Client: The target is a four helix bundle protein from Nitrosopumilales.

Target sequence: MTVTKIAKLPVFLNKIIDDITVIALSSQMLELRFKKSLDDETKVYFQQIRNRCNVISKNIYENADKFPSRH

Starting nanobody, numbered sequentially along the chain: QVQLVESGGGLVQAGGSLRLSCAASGFIAGINTMAWFRRAPGKEREFVAAIYLKYGIPFYTDSVKGRFTISRDHAKNTVSLQMNSLRPEDTAVYYCAAVRGLRDLDSEDNYWGQGTRVTVSA

Modelled complex:
Amino acid sequence: MTVTKIAKLPVFLNKIIDDITVIALSSQMLELRFKKSLDDETKVYFQQIRNRCNVISKNIYENADKFPSRH
Amino acid sequence: QVQLVESGGGLVQAGGSLRLSCAASGFIAGINTMAWFRRAPGKEREFVAAIYLKYGIPFYTDSVKGRFTISRDHAKNTVSLQMNSLRPEDTAVYYCAAVRGLRDLDSEDNYWGQGTRVTVSA
């Protein structure tokens, strides 16, 4: 495997990745907790949260070579 | 390859305790979250608990809150599940999962252990 953008993120971007990961995990936990009472609209909102977290993460890694390597 | 080995399962009477451990071997770069799932006979695998490794933030399914505690041992690359006040409905094969990035906790693409059996007798 060639060195990937994932391995070279600056510290501040790694912190952003950490926060969006916790947001995505929290969204999954809330969805599981209320799954019996969720209507279709609410399920869409949970999916949108996870989708936006994934989009942010992808954008960060796709642009990681535009930032100095972290130390 | 990451390999996960669960241990600590067994037979225990209701009200008893067990401590499960999940040891990770191999290179685990990019693993952010570890989780426990369980599968009772004839049922689908269900989520039990997860921990975001960097900050130690735990997550639990409702039926185990207050009885189960997930924790991480930094020195040994292990995650443990302390199970107290066990009930017959906790009987299942317990699986450890290692989640890379923002994958869903239950993704088949996660790293999965082979499982350890827990039997809780009435």

Consultant: Every structure and binding outcome here is a prediction, and nothing is measured.

Client: The first mutant is Y52F/R103M. What happens?

Consultant: In the binder's CDR2, Y52 hydrogen bonds to target D18 and rests against T21, V22 and L25, while R103 in CDR3 only grazes target Q28. The pair is predicted to be neutral, so the parent sequence stays. F52 keeps the packing without the hydrogen bond, and M103 remains peripheral. The ring probably matters more than its hydroxyl.

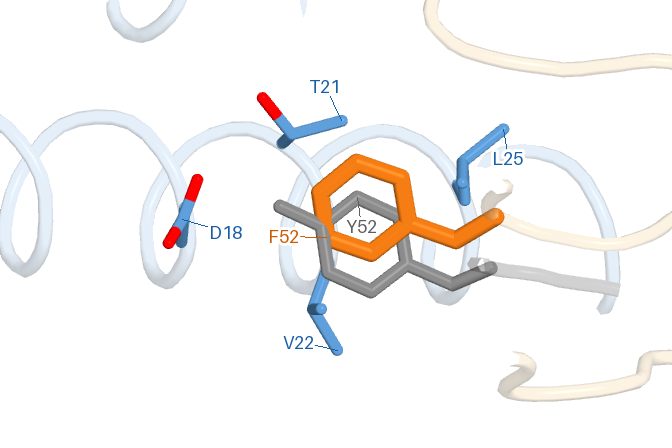
Y52F beside target D18, T21, V22 and L25, with the old side chain gray, the new one orange and target residues blue. In every panel, a dashed line is a polar contact in that particular model; a bond that most other predictions lack is treated as absent in the text.

Client: What about T33N/Y55F?

Consultant: T33 in CDR1 touches target L25, and Y55 in CDR2 lies against target D18. This mutant ranks worse. It has no reliable pose, so contacts cannot explain the loss, though asparagine may be too polar beside a leucine.

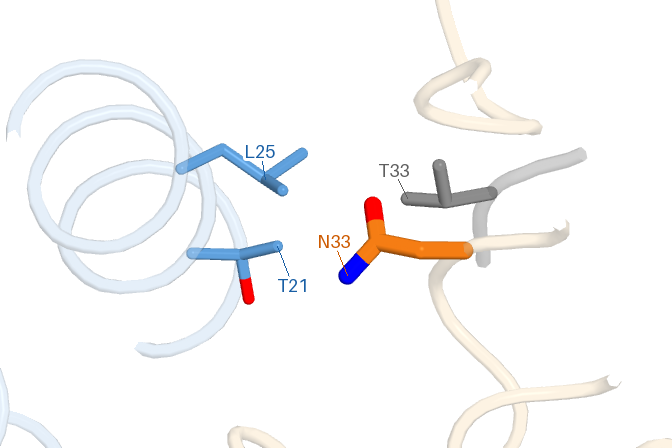
T33N with target T21 and L25.

Client: And I57F/L102M?

Consultant: I57 in CDR2 brushes target V22, and L102 in CDR3 sits against target I20, T21, C53 and N54. Predicted binding is essentially unchanged. F57 finds no consistent partner, M102 trades target C53 for S57, and binder L105 loses target L25. Flexible methionine seems an adequate substitute for leucine.

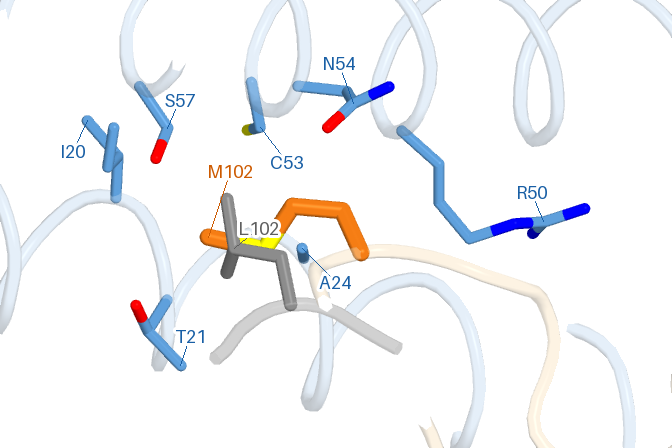
L102M with target I20, T21, C53, N54 and S57.

Client: How does A29F/Y52H fare?

Consultant: A29 in CDR1 has no stable contact, while Y52 bonds to target D18 and covers T21, V22 and L25. The mutant outperforms in silico and becomes the parent sequence. F29 reaches target I6, H52 keeps the packing without the hydrogen bond, and binder Y55 gains packing and a hydrogen bond with target D19. The added hydrophobic contact is a plausible cause, but neither edit appears alone.

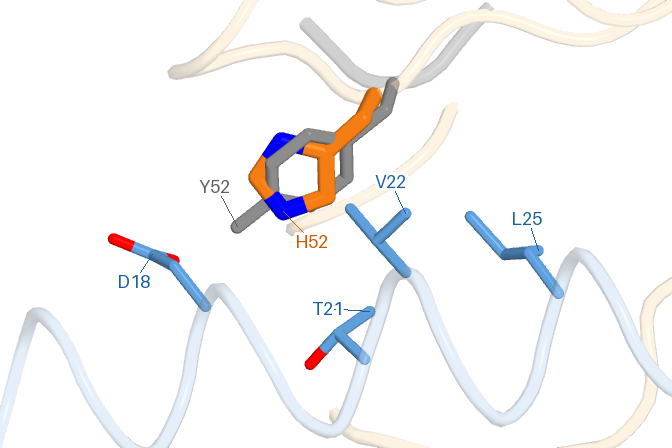
Y52H with target D18, T21, V22 and L25.

Client: What does N32V/L102F do on that background?

Consultant: N32 in CDR1 lightly touches target I17 and T21, and L102 now meets target I20, T21 and N54. The predicted loss is large, and no dependable pose emerges. Valine removes a polar group and phenylalanine adds bulk, both near target T21, so either could disturb the fit.

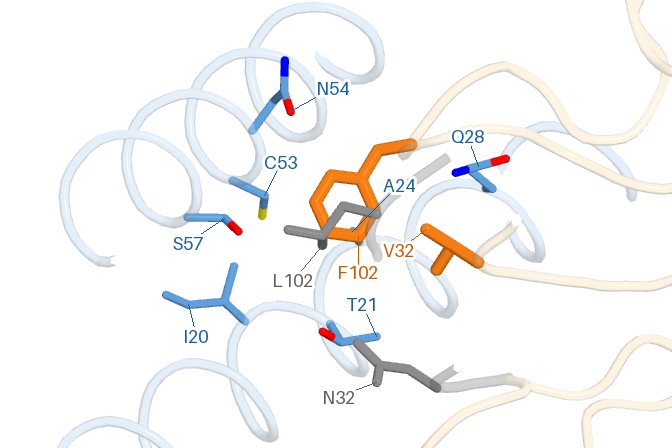
N32V/L102F with target residues including I20, T21, C53 and N54.

Client: What about Y55G alone?

Consultant: Y55 lies across target D18, D19 and V22 and hydrogen bonds to D19. Predicted binding is weaker. Glycine keeps none of these contacts, and binder H52 loses target L25. This single edit isolates the tyrosine's contribution, which probably comes from covering the helix while offering a hydroxyl to an aspartate.

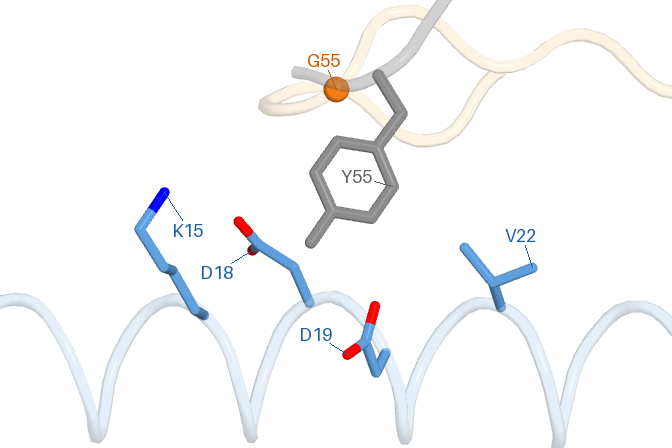
Y55G with target K15, D18, D19 and V22.

Client: And R103T/L105M, both in CDR3?

Consultant: R103 skims target Q28, while L105 touches target L25 and makes a backbone hydrogen bond to Q28. The mutant ranks about level and is not kept. M105 retains those contacts and adds packing on Q28, to which T103 also makes a backbone bond. Binder H52 gains a bond to target D18 but loses L25. The extra contacts bring no evident benefit.

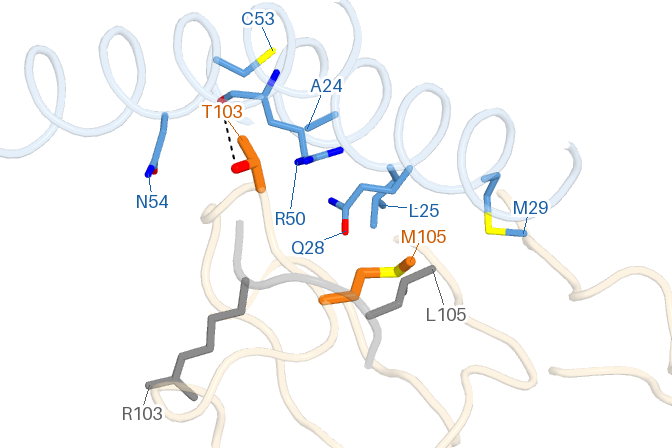
R103T/L105M with target residues including L25, Q28 and M29.

Client: What comes of N32I/F59Q?

Consultant: N32 sits at the edge of target I17 and T21, and F59 in CDR2 covers target L25, S26 and M29. The pair is predicted to be strongly deleterious, with no trustworthy pose. Glutamine likely suits that largely hydrophobic patch less than an aromatic ring does, though isoleucine at 32 may also be responsible.

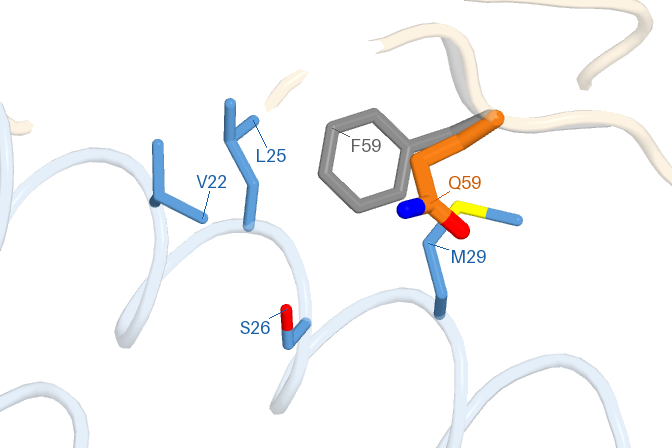
F59Q laid onto the parent sequence's pose, with target V22, L25, S26 and M29.

Client: How about Y55R/L102F?

Consultant: Y55 spans target D18, D19 and V22, bonding to D19, and L102 contacts target I20, T21 and N54. This one underperforms in silico. R55 forms a salt bridge with target D19 but gives up V22, while F102 additionally reaches target A24, C53 and S57. The salt bridge may not repay the lost ring, or the phenylalanine may crowd its site.

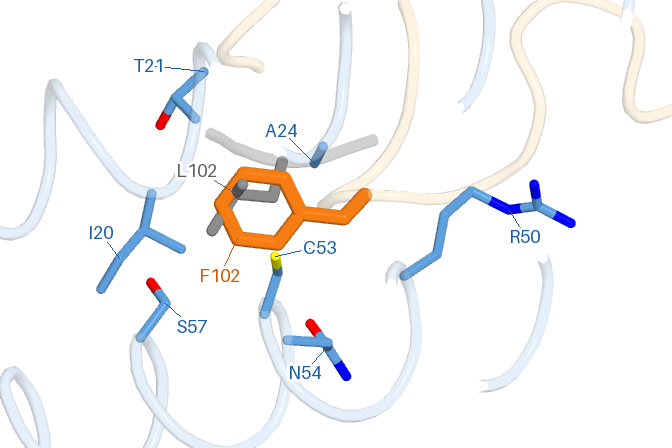
L102F with target I20, T21, A24, C53, N54 and S57.

Client: And H52F/L102K?

Consultant: H52 rests on target D18, T21, V22 and L25, and L102 on target I20, T21 and N54. Predicted binding is much weaker, and the binder cannot be placed reliably. Since F52 is tolerated in the first mutant, the likelier cause is lysine bringing a charge into a mostly nonpolar site.

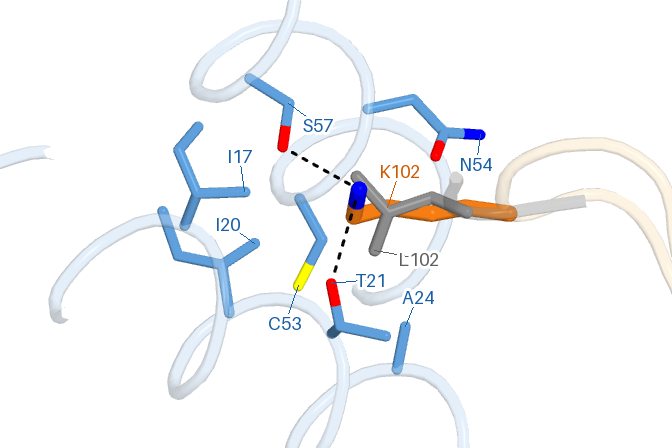
L102K with target residues including I20, T21, C53 and N54.

Client: What happens with H52Y/L102A?

Consultant: The same two residues change, H52 along target D18 to L25 and L102 at target I20, T21 and N54. There is no clear predicted gain or loss, so the parent sequence stands. The pose shifts, however. Y52 bonds to target D18, and A102 touches target C53 and makes a backbone bond to S57. Binder F29 reaches target Y61 and binder N32 bonds to target T21, while binder Y55 gives up target D19 and V22 for a bond to D18. These changes may roughly cancel.

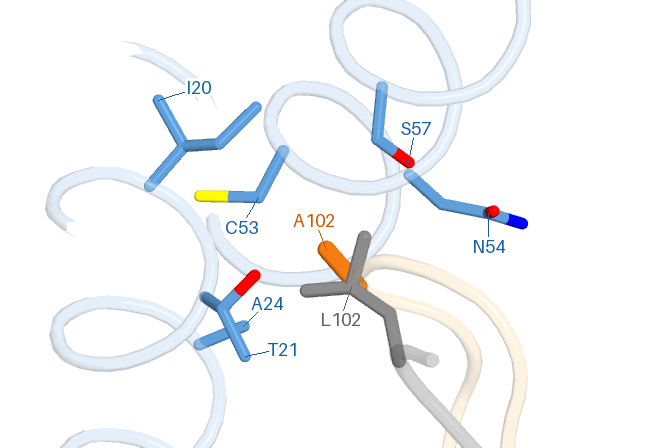
L102A with target I20, T21, C53, N54 and S57.

Client: Where does T33I/F59D rank?

Consultant: T33 and F59 both lean on target L25, and F59 also meets target S26 and M29. It ranks far worse, without a credible pose. Burying aspartate against leucine and methionine should be costly, and the larger isoleucine could add crowding.

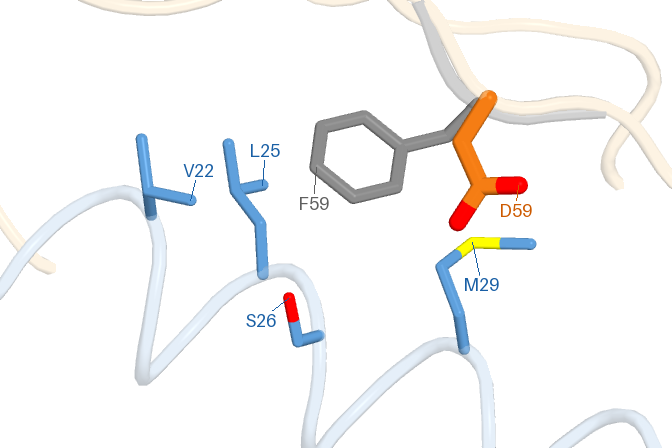
F59D laid onto the parent sequence's pose, with target V22, L25, S26 and M29.

Client: And T33L/R103Q?

Consultant: T33 contacts target L25, whereas R103 hardly reaches target Q28. The result is a large predicted loss with no settled pose. Other mutants tolerate replacing R103, so suspicion falls on position 33, where leucine may not fit.

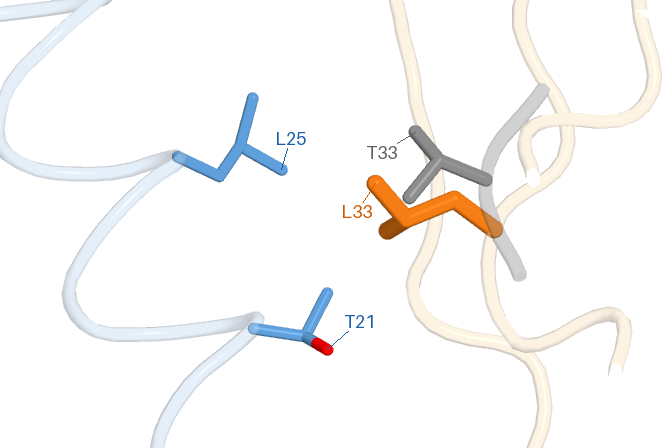
T33L with target T21 and L25.

Client: What about T33P/Y55F?

Consultant: T33 sits on target L25, and Y55 on target D18, D19 and V22, with its hydrogen bond to D19. The pair is predicted to be deleterious. Both new residues keep the packing, but the D19 bond disappears. Binder H52 loses target L25 and bonds to the D18 backbone, and binder N32 settles against target T21. The missing hydroxyl or proline's constraint on CDR1 could explain the loss.

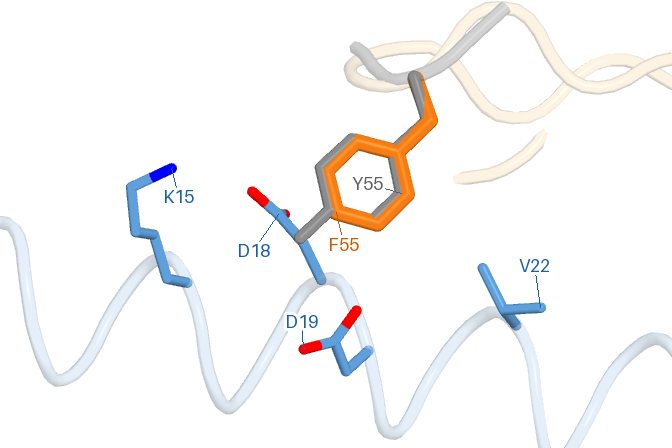
Y55F with target K15, D18, D19 and V22.

Client: How does K54P/F59V do?

Consultant: K54 in CDR2 forms a salt bridge with target D18, and F59 lies over target L25, S26 and M29. The mutant underperforms badly in silico, and its placement is uncertain. Proline removes the charge and restricts the loop, while valine offers less surface than the ring. Either could be responsible.

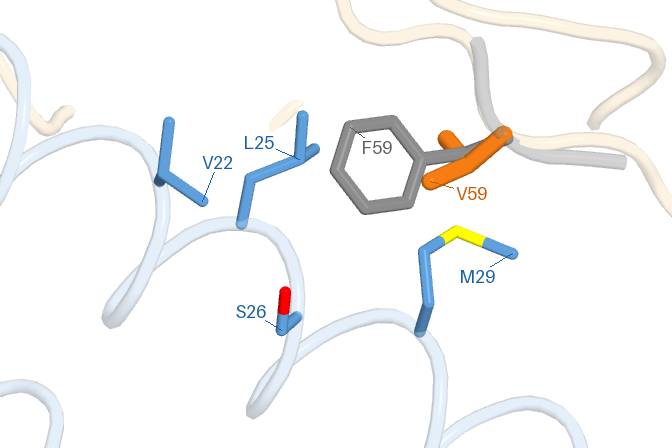
F59V with target V22, L25, S26 and M29.

Client: And K54R by itself?

Consultant: K54 rests against target D18 and pairs with its charge. Predicted binding is stronger, and the edit joins the parent sequence. R54 shows the same packing and salt bridge, so the contacts do not explain the gain. Arginine's broad, flat guanidinium group may engage the carboxylate more favorably.

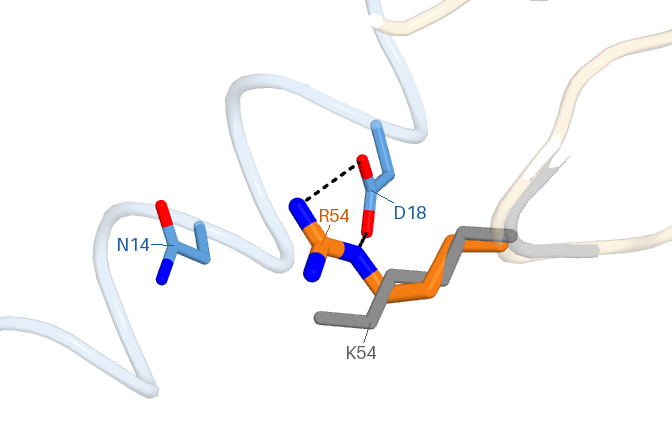
K54R with target N14 and D18.

Client: What does N32T/L102A do from there?

Consultant: N32 grazes target I17, D18 and T21, and L102 here touches target I20, T21 and C53. The pair is predicted to be beneficial, and both edits are carried forward. A102 keeps those contacts and adds a backbone hydrogen bond to target S57, while T32 stays marginal. Target Y61 gains a backbone bond from binder G30 and packing from binder R100, although binder F47 and D104 lose their packing on target L32 and Q28, respectively. A smaller residue at 102 may let the loops settle toward S57 and Y61, but the threonine could contribute too.

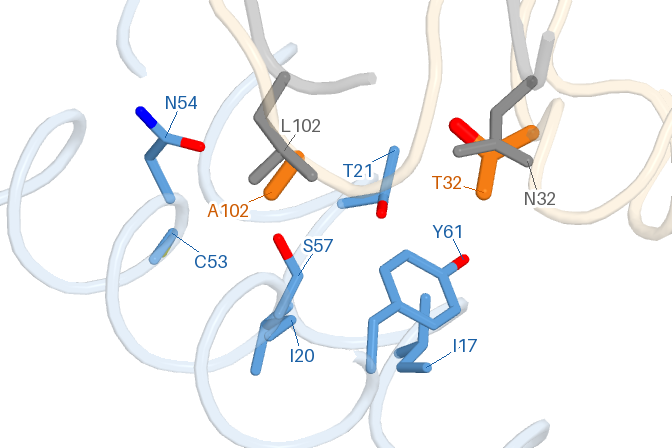
N32T/L102A with target I17, I20, T21, C53, S57 and Y61.

Client: What about R54K/A102L?

Consultant: R54 now touches target N14 as well as pairing with D18, and A102 sits on target I20, T21 and C53 with its bond to S57. This mutant ranks far worse. K54 keeps the salt bridge but loses N14, and L102 loses the S57 bond. Binder F29, G30 and R100 all let go of target Y61, though binder H52 regains target L25. This suggests that T32 is not sufficient, and that R54, A102 or both support the Y61 contacts.

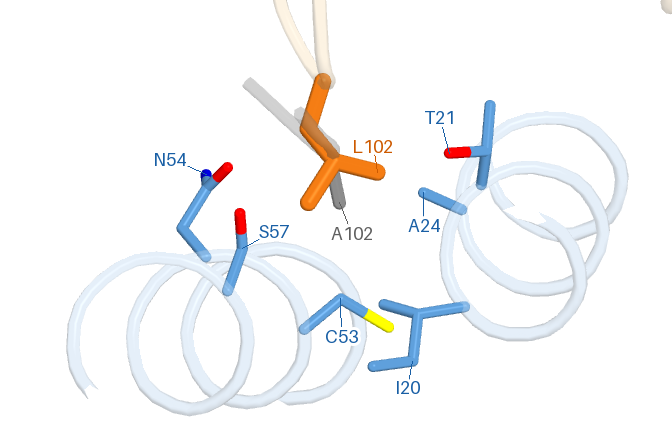
A102L with target I20, T21, C53, N54 and S57.

Client: Which design is best overall?

Consultant: It is A29F/N32T/Y52H/K54R/L102A, which ranks far better than the start and has a confidently predicted interface.

Its sequence is: QVQLVESGGGLVQAGGSLRLSCAASGFIFGITTMAWFRRAPGKEREFVAAIHLRYGIPFYTDSVKGRFTISRDHAKNTVSLQMNSLRPEDTAVYYCAAVRGARDLDSEDNYWGQGTRVTVSA

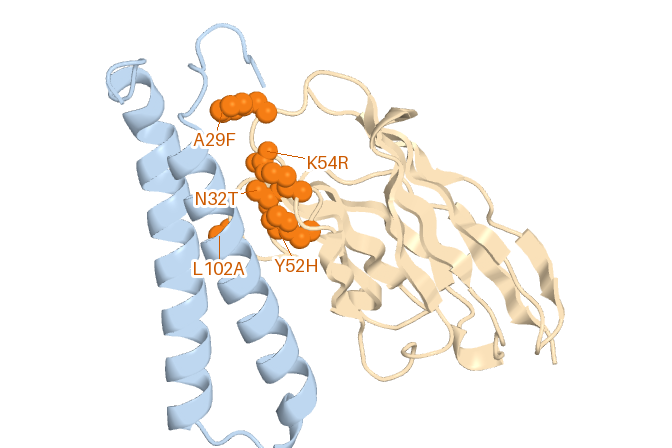
The whole final complex, with the target pale blue, the binder pale orange and side chains that differ from the start as orange spheres.

Client: So what does this target want from a binder?

Consultant: At the target's acidic D18 and D19, the predictions favor arginine at binder position 54 and tyrosine at 55, the two preferences isolated by single edits. The others are inferred from pairs. Along target V22, L25 and M29, they favor a ring at binder position 52, a small threonine at 33 and phenylalanine at 59. Toward target I6, S57 and Y61, they favor binder F29 and T32 with a compact alanine at 102, although that alanine accompanies a gain in only one of two backgrounds. Binder positions 57, 103 and 105 appear to tolerate the substitutions tried.

The predictions argue against an aromatic ring or a positive charge at 102, small or polar residues at 59, larger residues at 33, purely hydrophobic ones at 32, and proline at 33 or 54. They favor side chains that fit the local space and polarity over those that merely touch more of the target.